# Reading a nanobody interface with elongation factor 1-beta

The starting design is a nanobody that the model cannot place with confidence on its target, archaeal elongation factor 1-beta. All structures and binding outcomes here are computed, not measured.

Target: MGIAAVKIKIMPTSPEVDLERIEETAKELVESMGGKNCNFEEEPIAFGLKAIIAFFAWPEELELEDLEDSLNSIEDVSSIQVIDMRRALG

Starting nanobody: QVQLVESGGALVQPGGSLRLSCAASGFIGEIHLERWYRQAPGKEREWVAGMISRIGYTSYEDSVKGRFTISRDDARNTVYLQMNSLKPEDTAVYYCNVIARRKYWGQGTQVTVSS

Modelled complex:
Amino acid sequence: MGIAAVKIKIMPTSPEVDLERIEETAKELVESMGGKNCNFEEEPIAFGLKAIIAFFAWPEELELEDLEDSLNSIEDVSSIQVIDMRRALG
Amino acid sequence: QVQLVESGGALVQPGGSLRLSCAASGFIGEIHLERWYRQAPGKEREWVAGMISRIGYTSYEDSVKGRFTISRDDARNTVYLQMNSLKPEDTAVYYCNVIARRKYWGQGTQVTVSS
């Protein structure tokens, strides 16, 4: 069974958004729907706005569509983009 | 402001049954995950049951498997925990947890299983 390393960019709606709340909710969704070891980094974009970069292990046989839809529904999220998905080889 | 309200907790005899309910007050959005946790006095809160709402996949802690059933009534936007064959060890405050637009917790409902 193969494992993919996935990175997803989560864009908040404004610079004032509570990033920790979004990260907590996103982690719960990722790990409940099949992901493992979900962690986050914050990437400055402009004017105080930061993107959240989620990275986690995902079973290759699972589609990401349900997860993407769920992440996009989180309060104060403007968009979701899968920015990297690679086979996790040693 | 969204709040989850649990109900249905009661005192019952061993072997009895209860159904707990969890309803949202206010706009919660599409629900993705529903879970029940419980906390006995002096113990840490522990996961009991969960459901992935979109596909209906359910999972349970080993000690309640076969006795407890999580379910959802979409028309009433309510989550249930049917508890059968109750044991004194099931005595706890039961909490509803929902992941939707945010992570929501209820205030808890007391279940006591005693002779």

Numbering is sequential along each chain, not by an antibody scheme. Residues belong to the nanobody unless marked as the target's.

## R35→Q, I99→K, R102→D

With no reliable contacts to go on, what comes of changing R35 in CDR1 and I99 and R102 in CDR3?

Prediction: This candidate is a poorer predicted binder than the start. It too lacks a dependable pose, leaving the cause unclear.

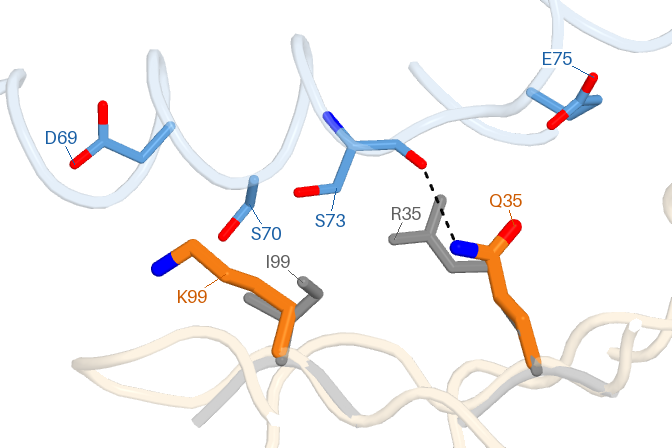
I99→K and R35→Q near target D69, S70, S73 and E75, with the old binder overlaid on the new pose, old side chains gray, new ones orange and target residues blue. Here and below, any dashes link polar atoms that lie close in one sampled model; the text goes by what most predictions agree on, which may be fewer bonds.

## R101→S, R102→L

Neither CDR3 arginine has an established partner. What if both become neutral?

Prediction: Predicted binding weakens, and no trustworthy pose emerges to explain it.

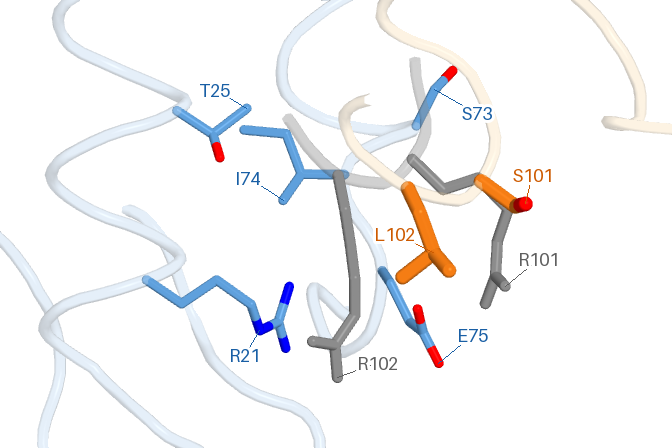
R101→S and R102→L with target R21, T25 and E75.

## H32→S

H32 in CDR1 has no known contacts. How does a smaller side chain fare?

Prediction: Serine makes a poorer predicted binder, whose placement remains uncertain.

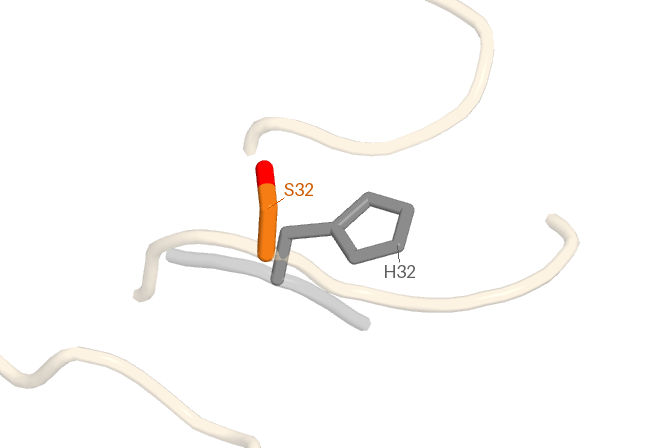
H32→S, with the old binder overlaid on the new pose and no target residue near enough to draw.

## R101→I, K103→H

These CDR3 positions are likewise unplaced. What does reducing their positive charge do?

Prediction: The result is a poorer predicted binder, again without interpretable contacts.

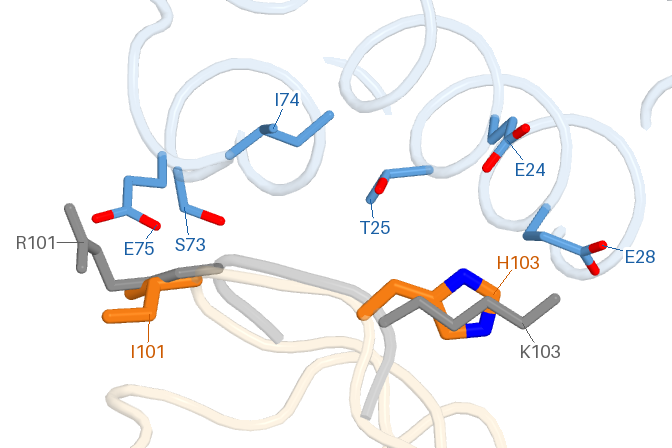
R101→I and K103→H with target E24, E28 and E75.

## E30→K

E30 in CDR1 has no established partner. What happens when its charge is reversed?

Prediction: This is a better predicted binder and becomes the best design so far. A pose now emerges, although K30 makes no steady target contact. Extra positive charge may suit the acidic target.

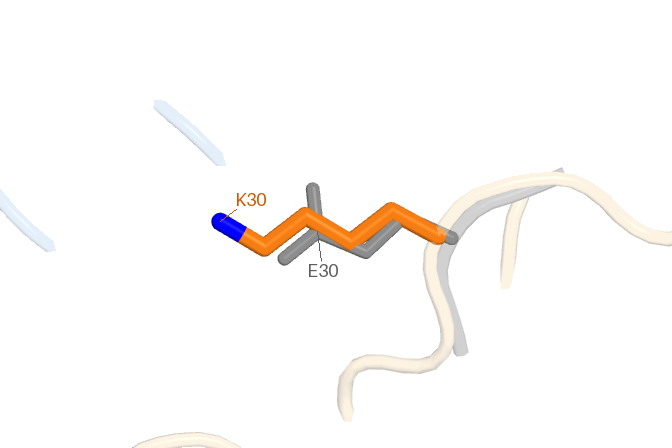
E30→K, with no target residue near enough to draw.

## R101→L, R102→N, K103→Y

R101 and R102 form salt bridges with target E75, and R101 also shares a backbone hydrogen bond with it. R102 lies near the like-charged target R21, while K103 pairs with target E24 and E28. How do neutral replacements compare?

Prediction: They give a much poorer predicted binder with no reliable pose. Lost charge pairing probably matters, though no single change can be blamed.

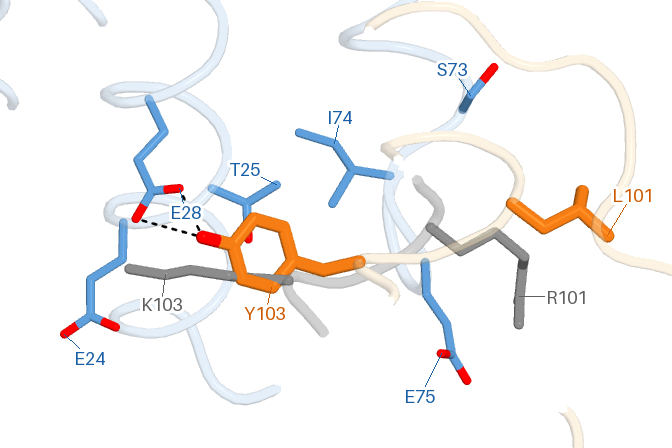
R101→L and K103→Y with target E24, E28 and E75.

## R54→V

R54 in CDR2 lies against target D66, forming a salt bridge. What does valine do here?

Prediction: Predicted binding falls sharply and the pose becomes uncertain. Valine cannot pair with aspartate, and this design seems to depend on that link.

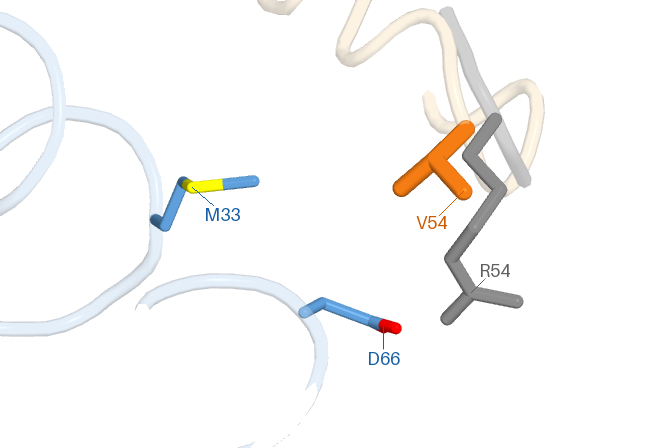
R54→V with target M33 and D66, the variant overlaid on the earlier pose.

## R54→K, R101→V, K103→S

R54 pairs with target D66, R101 with target E75, and K103 with target E24 and E28. What if only position 54 stays positive?

Prediction: The candidate is a poorer predicted binder and cannot be placed confidently. Losing the CDR3 salt bridges is a plausible cause, and lysine's own effect is unresolved.

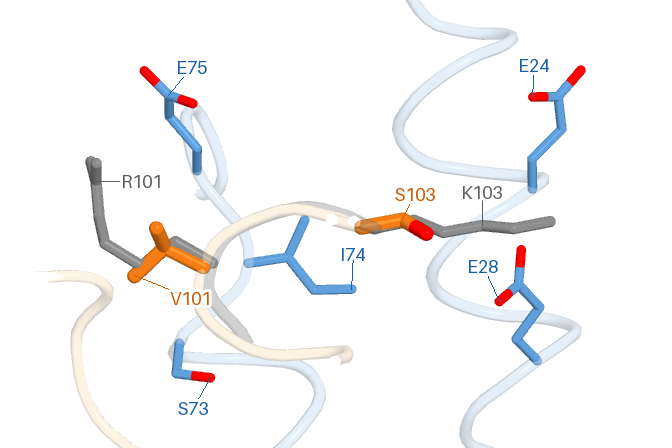
R101→V and K103→S with target E24, E28 and E75.

## I52→V, Y57→K

In CDR2, I52 grazes target S32 and Y57 has no steady contact. How does a smaller 52 with a charged 57 fare?

Prediction: A better predicted binder results, and both changes carry forward. V52 rests against target M33, while K57 has no steady partner. Either the hydrophobic fit or the added charge could be helping.

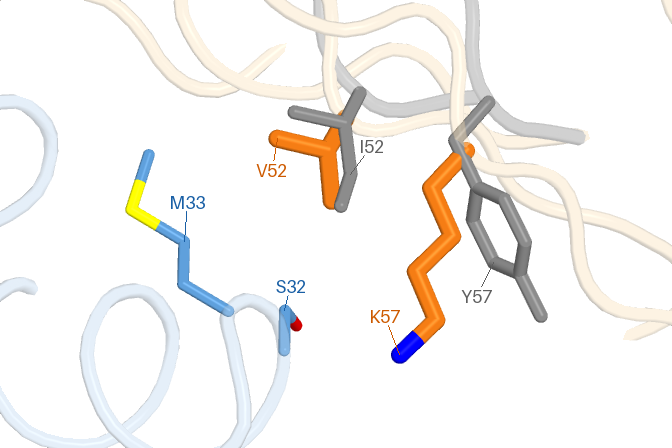
I52→V and Y57→K with target S32 and M33.

## L33→M, I55→L, R102→W

L33 in CDR1 sits against target L29 and S32, and I55 in CDR2 brushes target D66. R102 pairs with target E75, close to target R21. What follows from replacing all three?

Prediction: This is a far poorer predicted binder, lacking a settled pose. The lost salt bridge or reshaped hydrophobic side chains could be responsible.

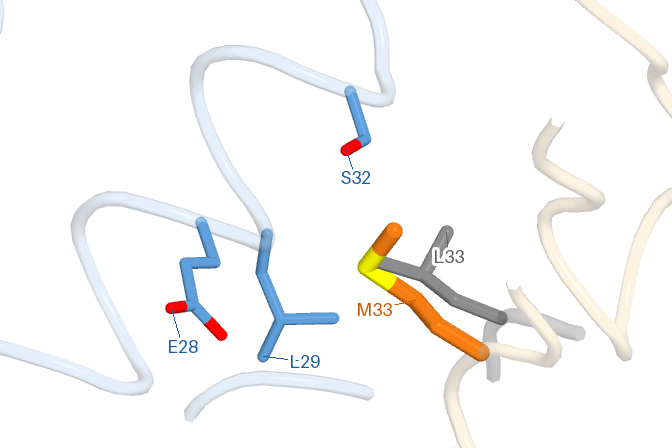
L33→M with target E28, L29 and S32.

## R101→V, R102→I, K103→Q

R101 shares a backbone hydrogen bond with target E75, R102 forms a salt bridge with it, and K103 pairs with target E24 and E28. How does this uncharged trio compare?

Prediction: Predicted binding drops steeply, and confidence in the pose goes too. Again, CDR3 appears to need positive charge opposite these glutamates.

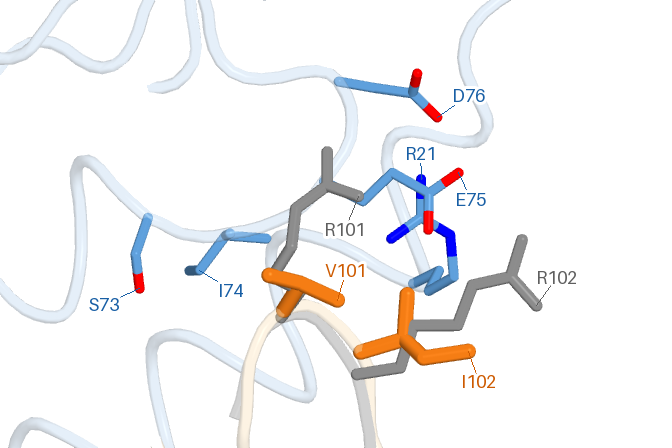
R101→V and R102→I with target R21, E75 and D76.

## H32→Y, R54→V, S59→L

H32 touches target L29 and S70 and hydrogen-bonds to target S73. R54 pairs with target D66, and S59 in CDR2 has no steady contact. What do these more hydrophobic replacements do?

Prediction: They make a far better predicted binder, now the best design so far, and the pose shifts. Y32 lies against target T25 and I74 and hydrogen-bonds to the backbone of target E75. V54 meets target S70 and S73, and L59 reaches target M33.

Elsewhere, K30 gains a hydrogen bond to the backbone of target S73 and L33 reaches target E28, while I99 leaves target L29 and R101 releases target E75. R54→V hurt predicted binding on its own earlier, so its value apparently depends on the surrounding residues and pose. Credit belongs to the combination.

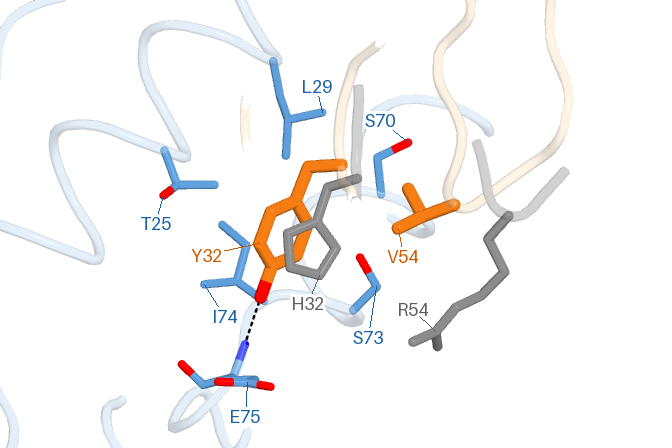
H32→Y and R54→V with target T25, S70, S73, I74 and E75, the old binder overlaid on the new pose.

## Y32→F, V52→F, L59→P

Y32 touches target T25 and I74 and bonds to the backbone of target E75. V52 and L59 both contact target M33. What happens with two phenylalanines and a proline?

Prediction: The candidate is a much poorer predicted binder with no dependable pose. Possible causes are the missing tyrosine hydroxyl, crowding at 52 and proline's backbone constraint.

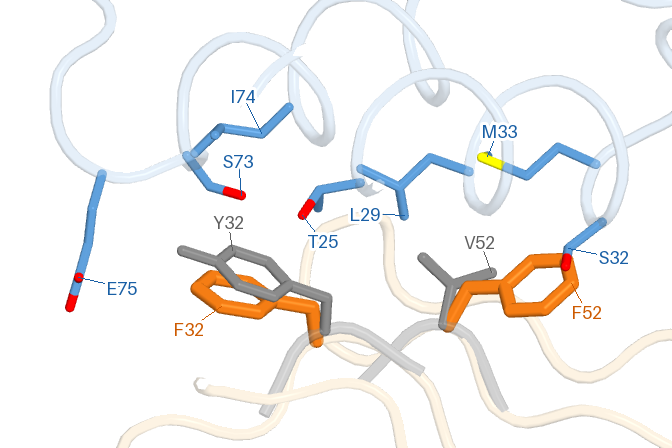
Y32→F and V52→F with target T25, M33 and E75, the variant overlaid on the earlier pose.

## K103→T

K103 forms a salt bridge with target E28. What does a short, neutral side chain do?

Prediction: This change alone gives a far poorer predicted binder. T103 only skims target T25, suggesting that lysine's reach and charge matter.

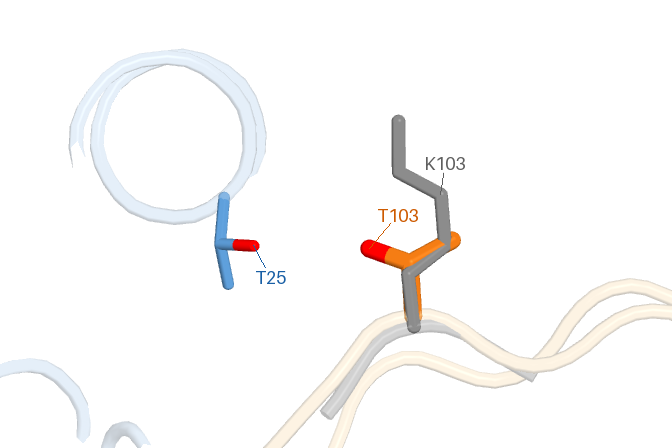
K103→T with target T25, the old binder overlaid on the new pose.

## I28→L, T58→I, I99→Y

I28 in CDR1 and T58 in CDR2 have no steady contacts, while I99 touches target E28. How do these replacements fare?

Prediction: Together they yield a better predicted binder, and all are kept. Y99 spans target T25 and E28, and Y32 gains contact with target L29. L28 and I58 still lack steady partners, so the ring's broader coverage of the helix is a likely, though untested, explanation.

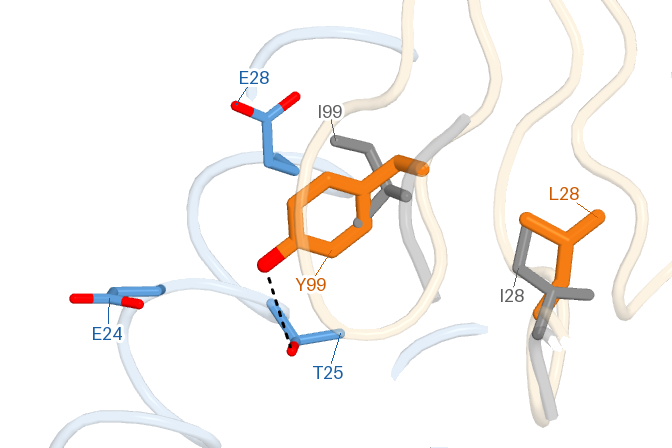
I99→Y and I28→L with target E24, T25 and E28.

## K57→Y, L59→S

By now K57 forms a salt bridge with target D66, and L59 lightly touches target S32 and M33. What if both return to their starting residues?

Prediction: Predicted binding is much weaker and the pose is unreliable. With valine at 54, K57 may have taken over the pairing with target D66, although losing leucine could also contribute.

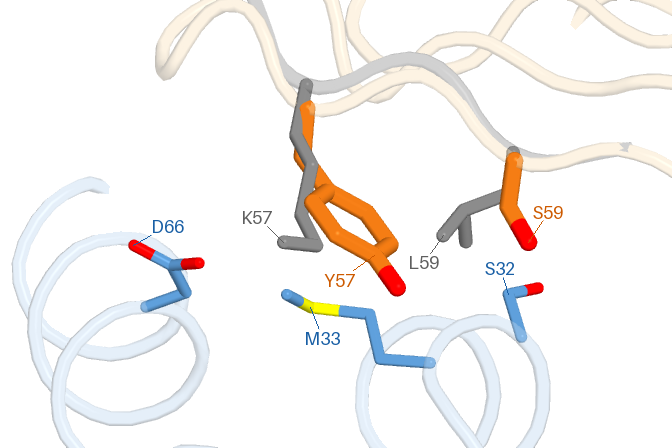
K57→Y and L59→S with target S32, M33 and D66, the variant overlaid on the earlier pose.

## L33→I, V54→Y, L59→G

L33 rests on target E28, L29 and S32, V54 on target S70 and S73, and L59 brushes target S32 and M33. What does reshaping them do?

Prediction: A far poorer predicted binder results, with no clear placement. Different branching at 33, bulk at 54 or the missing side chain at 59 might spoil the fit.

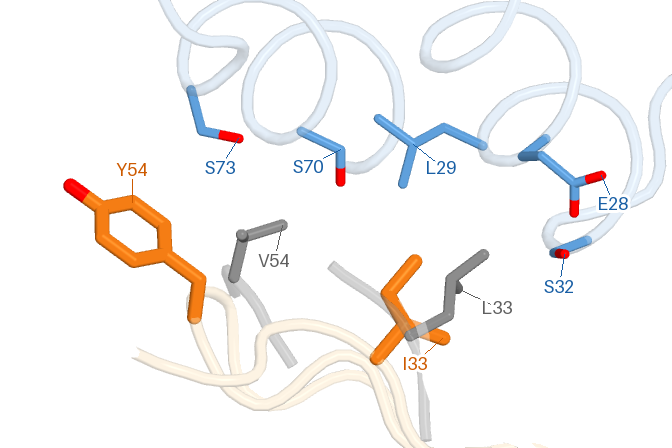
L33→I and V54→Y with target L29, S32, S70 and S73, the variant overlaid on the earlier pose.

## What this target wants

The best design overall carries I28→L, E30→K, H32→Y, I52→V, R54→V, Y57→K, T58→I, S59→L and I99→Y. It is a far better predicted binder than the start, with a confidently modelled interface.

Final nanobody: QVQLVESGGALVQPGGSLRLSCAASGFLGKIYLERWYRQAPGKEREWVAGMVSVIGKILYEDSVKGRFTISRDDARNTVYLQMNSLKPEDTAVYYCNVYARRKYWGQGTQVTVSS

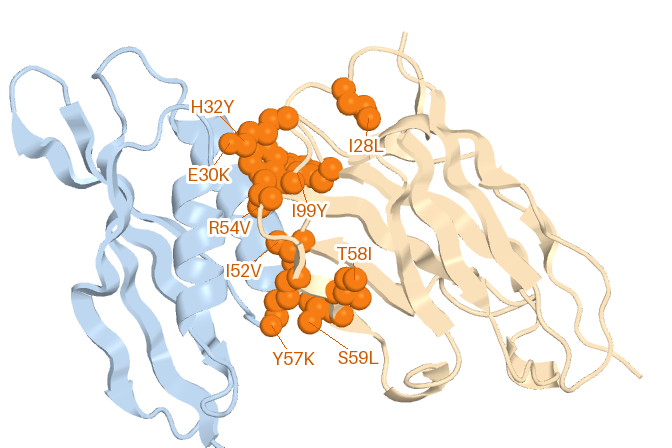
The final complex, target pale blue and binder pale orange, with side chains that differ from the start as orange spheres.

The predictions favor positive side chains facing the target's acidic helices: K103 and R35 at target E28, and K57 at target D66. K103 has the most direct support. Beside the target's loop, they favor hydrogen-bond donors, with K30 reaching the backbone of target S73 and Y32 that of target E75.

Between these anchors, the predictions favor close packing. The rings of Y32 and Y99 cover target T25, L33 lies on target L29, and compact V52 meets target M33. V54 and I55 sit against the target helix around S70.

The model argues against neutralizing CDR3, even though R101 ends up near the like-charged target R21, and against leaving target D66 without a positive partner. Bulky rings at 52 or 54, and shrinking or constraining L59, also look best avoided, although those changes appear only in combinations.